Designing a nanobody against the ribosomal silencing factor RsfS

The nanobody covers a surface of RsfS from Synergistales where largely hydrophobic strands meet a short helical stretch, with charged residues around the rim.

Target sequence: MRTSKSADFSKIVDILSDRHGGKIAVISLAGQSTIADHFVLVTAKSDIHMRTLKDYVTDYLEEQEISYSVEGENSRLWILIDAKDVVVNIFSRKGREFYRLESIWADAPIEYFGGEESEEGADI

Starting nanobody: QVQLQESGGGLVQAGSSLRLACAATGSISSIINMGWYRQAPGKQRGMVAIIYSDGSTDYADSVKGRFTISRDNAKNTVYLQMNSLKPEDTATYYCHARQLVREDGRLYYANYWGQGTQVTVSS

The two are predicted to dock like this:
Amino acid sequence: MRTSKSADFSKIVDILSDRHGGKIAVISLAGQSTIADHFVLVTAKSDIHMRTLKDYVTDYLEEQEISYSVEGENSRLWILIDAKDVVVNIFSRKGREFYRLESIWADAPIEYFGGEESEEGADI
Amino acid sequence: QVQLQESGGGLVQAGSSLRLACAATGSISSIINMGWYRQAPGKQRGMVAIIYSDGSTDYADSVKGRFTISRDNAKNTVYLQMNSLKPEDTATYYCHARQLVREDGRLYYANYWGQGTQVTVSS
């Protein structure tokens, strides 16, 4: 049982933003669900970009010695990285719109980072 | 676990209506969406209609304006009202639910399917 170290969702947001992840959101689940404390959502531009974002997040978790597992690694729509207290959800644009993960907990606070669609294609 | 039971299928003439029902039982918290999919012989299973936790919906283009998905939360039942049926609507209709599940410490998303109900539309 891993009880001593949790992923820092603010650091994960920084990693995703630095690697050009789009429509980054954090859902705070306190009082809504016990499955995690925070859900981080990000939209990738391509299948390759999905894997890139996944790898950067898992590299951070490994560097911090935080246990995690990956669901949907072969998906072109939705990759889920379960780091227990923090769950990172990497979507294609189609997957983000299809699953609407923001809608599961209607009353949960959501904070957005990196802006809307107008920032989707900005190169470095 | 979620268990899905469909009802309401049958043989009807073109232009008729049918109402499908899908009752969900078991552990139904953290449902991402529920919906109806259909599969005609020789085709892949395709989306027909989806309803989300916030009540928003999506429809396949081929059924927009003719089919309506709805949910009765008191009965944990999702309905598909199918109006103006066409022979092209002939298929097996499957209820589907997608759920976030934490089981034995592992979080994953699971898909549940009903056994299917046949809808046959004759000309």

Numbering runs sequentially along each chain, not by an antibody scheme. At the start, the binder's CDR3 lies across target F39, W78 and L80, while CDR1 and CDR2 meet the stretch from target F98 to I104. All structures and binding effects here are computed, with none measured. Mutations are always in the binder, and each variant is built on the running best and compared with it.

1. Q: What do R98L and Y108F, both in CDR3, do together? A: Predicted binding is stronger, and this becomes the running best. Binder position 98 still rests on target Y99 and position 108 on target E71, while binder R102 stops packing on target I35. Leucine may suit an aromatic neighbour better than charged arginine does, but this pair cannot separate the two effects.

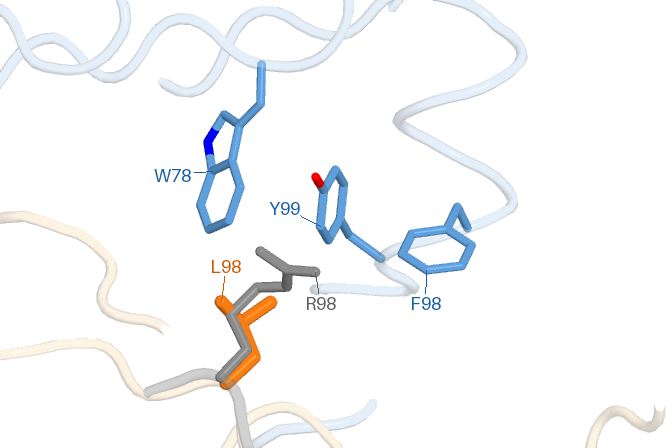
R98L beside target W78, F98 and Y99, with the old side chain gray, the new one orange and target residues blue. The close-ups each come from a single predicted structure, whose polar contacts are dashed; the text follows the consensus of the predictions, so the two can differ.

2. Q: How does N33L in CDR1 fare with L98V? A: The variant ranks higher, and both mutations are kept. Binder N33 only grazes target F98 and Y99, whereas leucine packs against both, and binder V98 retains the contact with target Y99. Better hydrophobic cover of these rings is a plausible reason, though neither mutation is tested alone.

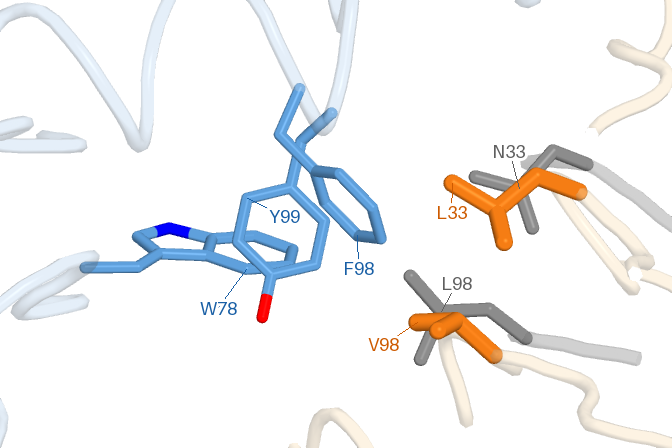
N33L and L98V with target W78, F98 and Y99.

3. Q: What happens when F108Y restores the tyrosine? A: The ranking is about level, so phenylalanine stays. Either ring lies against target E71. The hydroxyl seems to matter little, hinting that R98L drove the gain in variant 1.

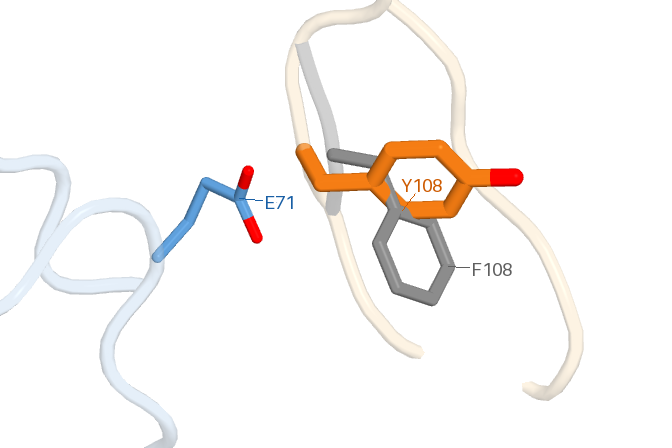
F108Y next to target E71.

4. Q: What does Y52F do in CDR2? A: Predicted binding is far weaker. Binder Y52 hydrogen-bonds to the backbone of target F98 and packs against target F98 and R100, while the variant has no reliable pose. Only the hydroxyl is removed, which suggests that its hydrogen bond anchors this loop.

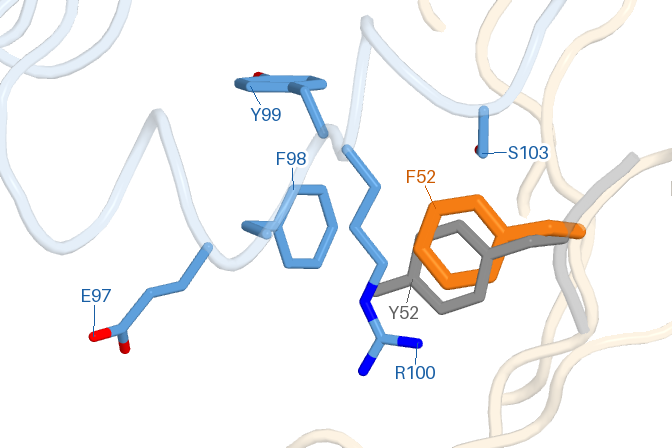
Y52F laid onto the earlier design's pose, near target F98, Y99 and R100.

5. Q: How do I32T in CDR1 and L107G in CDR3 compare? A: They come out far behind in the prediction, with no dependable pose. Binder I32 normally sits against target W78, L101 and I104. Binder L107 contacts target I35, F39, L80, D82 and V87, and its backbone hydrogen-bonds to that aspartate. Both mutations remove hydrophobic bulk, so either could be responsible.

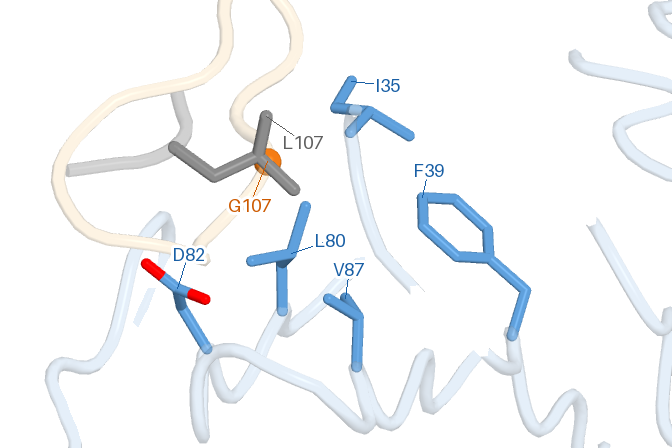
L107G laid onto the earlier design's pose, among target I35, F39, L80, D82 and V87.

6. Q: What is the effect of Y52L? A: It ranks far lower. Leucine still packs on target R100 but loses both the packing and the hydrogen bond with target F98. Hydrophobic character alone apparently cannot replace tyrosine here.

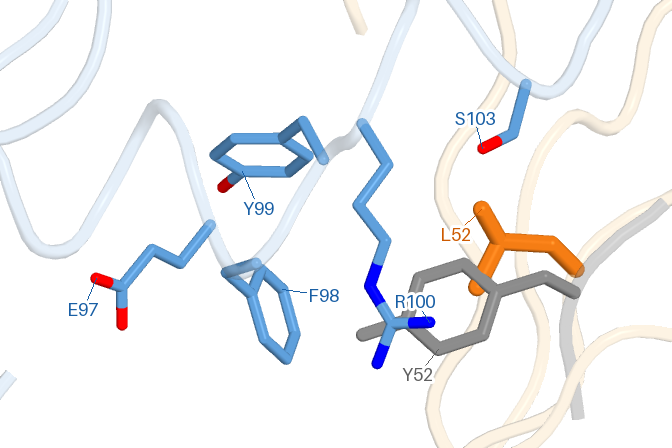
Y52L near target F98, Y99 and R100.

7. Q: What comes of pairing Y52F with L107H? A: Predicted binding is much weaker, and the pose is uncertain. Histidine brings a polar ring to the position facing target I35, F39, L80 and V87. Since Y52F alone already causes a large drop, the effect of L107H is unknown.

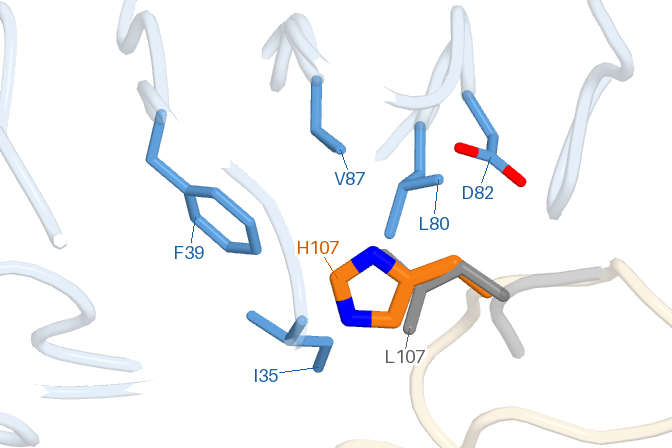
L107H laid onto the earlier design's pose, with target I35, F39, L80, D82 and V87.

8. Q: How does Y52I do alongside T57D in CDR2? A: The pair ranks much lower. Isoleucine packs on target R100, S103 and I104 but leaves target F98, and binder S56 loses its hydrogen bond to target R100. Binder position 57 only brushes that arginine, before and after. Losing the tyrosine is the likelier cause, given variants 4 and 6.

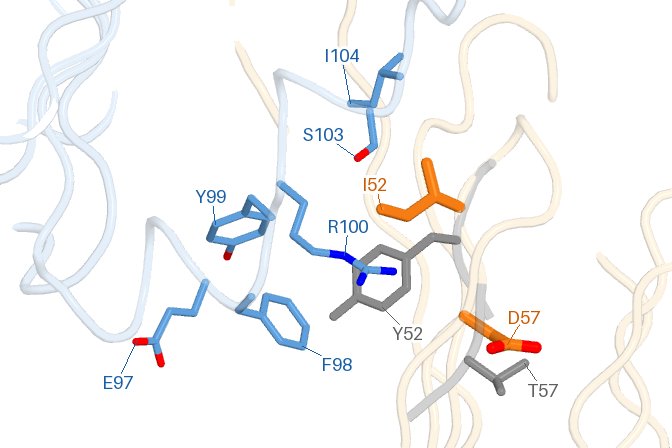
Y52I and T57D near target F98, R100, S103 and I104.

9. Q: What about Y52D? A: It falls far behind in the prediction. Aspartate forms a salt bridge with target R100 but gives up the tyrosine's contacts with target F98. An exposed charge pair seems a poor trade for a packed ring and a backbone hydrogen bond.

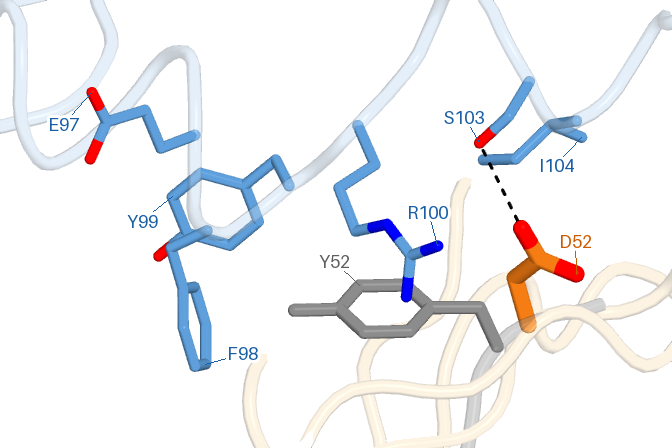
Y52D beside target F98, Y99 and R100.

10. Q: What follows from L33P with D58F in CDR2? A: Predicted binding is weaker. Proline leaves target F98 and hardly reaches target Y99, while phenylalanine cannot keep binder D58's salt bridge with target R100. Either loss could contribute.

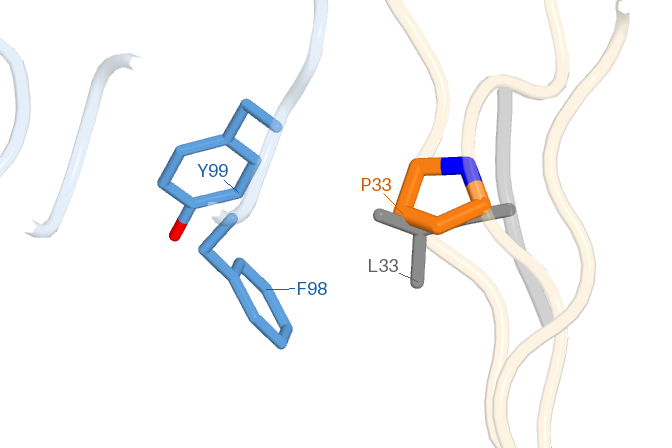
L33P with target F98 and Y99.

11. Q: Where do D54S in CDR2 and L107G land? A: They rank far lower. Serine makes only marginal contact with target S103, where aspartate packs. Glycine loses all of the leucine's contacts and merely skims target E71, and binder G105 loses its backbone hydrogen bond to target K84. Emptying the leucine's site probably matters more, though it is not isolated.

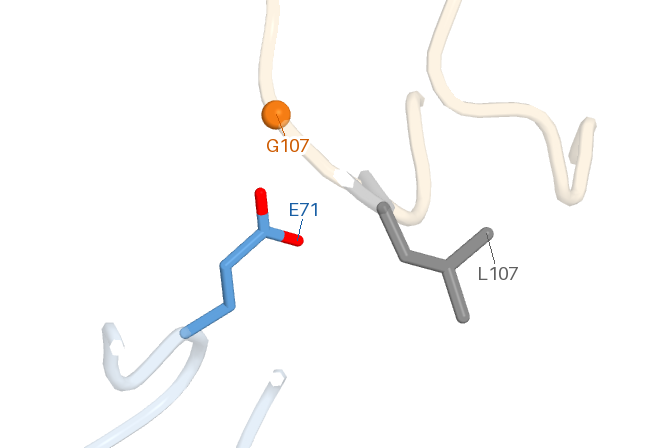
L107G near target E71, with the old binder laid onto the new pose.

12. Q: What do L33A and the CDR3 mutation Q99E do? A: Predicted binding is far weaker. Alanine loses the leucine's packing on target F98 and Y99, although binder H96 now meets target F98. Binder position 99 has no stable contact in either form. Lost packing would fit variants 2 and 10, but the added charge may also count.

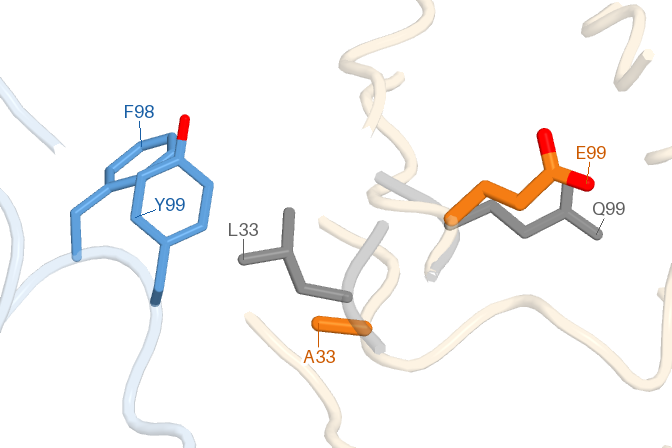
L33A and Q99E with target F98 and Y99.

13. Q: What does L100F change in CDR3? A: It comes out roughly even in the prediction, and leucine stays. The ring keeps target I35, F39 and W78 and adds target L80, L101 and I104, while binder R106 gains contact with target S69. There seems to be room for a larger side chain, but the contacts do not explain why it brings no gain.

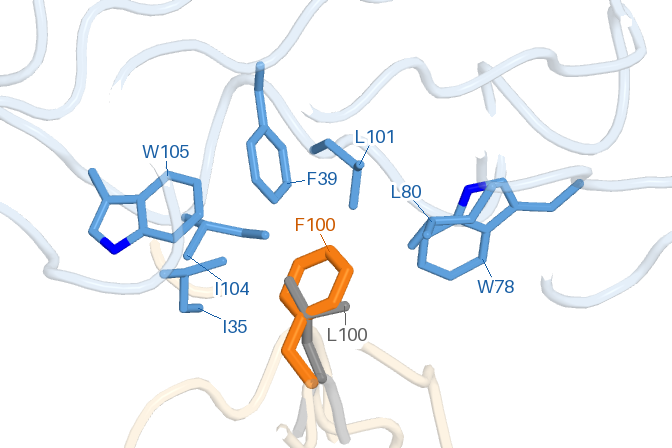
L100F among target I35, F39, W78, L80, L101 and I104.

14. Q: How does F108Y fare with its neighbour Y109F? A: This variant ranks much lower. Binder position 109 loses its hydrogen bond to the backbone of target W78 and, still touching that residue, trades target E71 and L80 for target Y99 and L101. Binder position 108 loosens from target E71, binder L100 loses target W78, and binder L107 loses its bond to target D82. F108Y alone is neutral, so the missing hydroxyl at 109 is the likely cause.

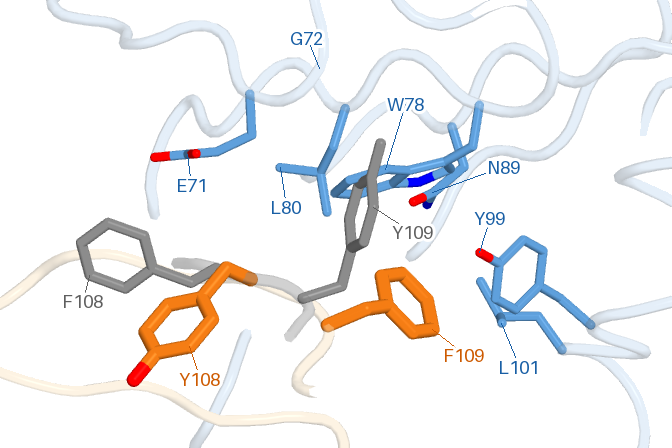
Y109F and F108Y near target E71, W78, L80, Y99 and L101.

15. Q: What is the effect of S30N in CDR1? A: Predicted binding is stronger, making this the running best. Serine has no lasting contact, whereas asparagine hydrogen-bonds to target W105, probably thanks to its longer reach. Packing on target I104 also passes from binder I32 to binder S53.

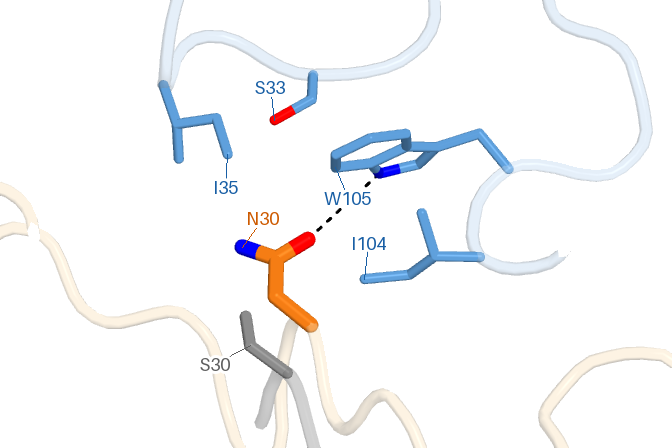
S30N near target I104 and W105.

16. Q: How does L100E compare? A: It ranks far lower and yields no trustworthy pose. Binder L100 sits against target F39, W78 and W105. Burying a charge among these rings is presumably costly, whereas phenylalanine is tolerated.

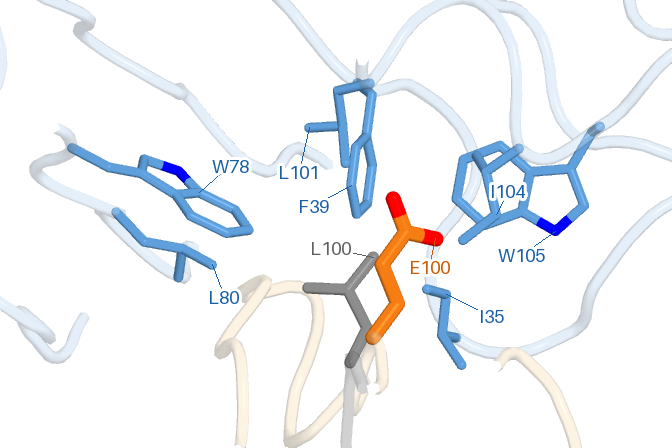
L100E laid onto the earlier design's pose, among target F39, W78 and W105.

17. Q: What happens with Y52D and L107F? A: They come out well behind in the prediction, without a reliable pose. Aspartate removes the ring that meets target F98, Y99 and R100, and phenylalanine adds bulk at the site by target F39 and L80. Y52D alone is very costly, so L107F cannot be judged.

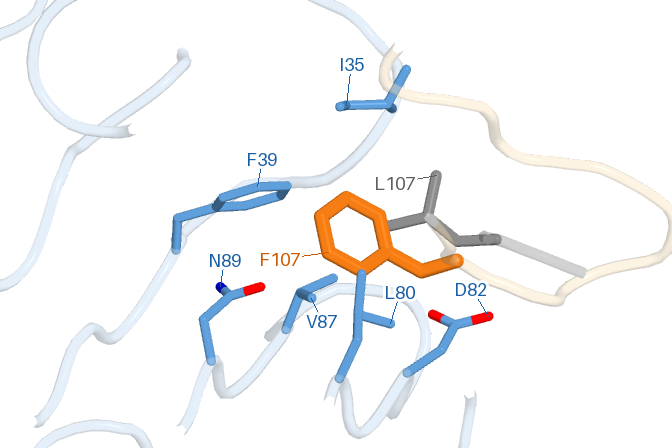
L107F laid onto the earlier design's pose, with target I35, F39, L80, D82 and V87.

The overall best is variant 15, carrying S30N, N33L, R98V and Y108F. It ranks far above the start, and its interface is predicted with confidence.

Final nanobody: QVQLQESGGGLVQAGSSLRLACAATGSISNIILMGWYRQAPGKQRGMVAIIYSDGSTDYADSVKGRFTISRDNAKNTVYLQMNSLKPEDTATYYCHAVQLVREDGRLFYANYWGQGTQVTVSS

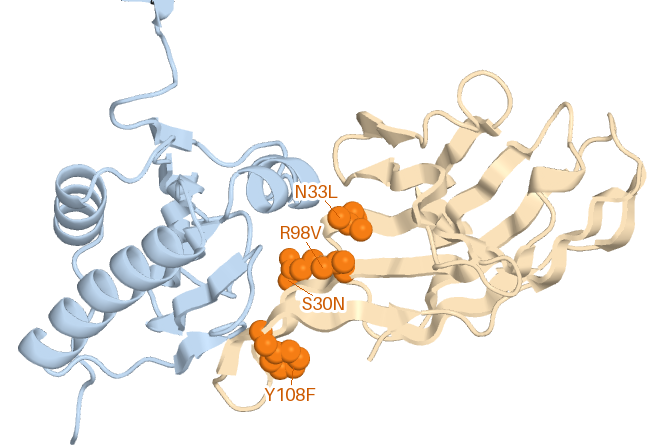
The final complex, with the target pale blue, the binder pale orange and side chains that differ from the start as orange spheres.

For this target, the predictions favor tyrosines at binder positions 52 and 109, hydrogen-bonded to the backbones of target F98 and W78. They favor hydrophobic cover around these anchors: binder L33 and V98 over the target F98 and Y99 patch, and leucine or phenylalanine at binder position 100 against target F39 and W78. Binder I32 and L107 also look worth keeping, although they are only changed in pairs.

At the rim, the predictions favor binder N30 reaching target W105 and accept either tyrosine or phenylalanine at binder position 108. The best design also retains salt bridges from binder D58 to target R100 and from binder R102 to target D82. The changes to avoid are removing either anchoring hydroxyl, putting an acidic residue at binder position 100 and, less certainly, shrinking binder L33 or L107.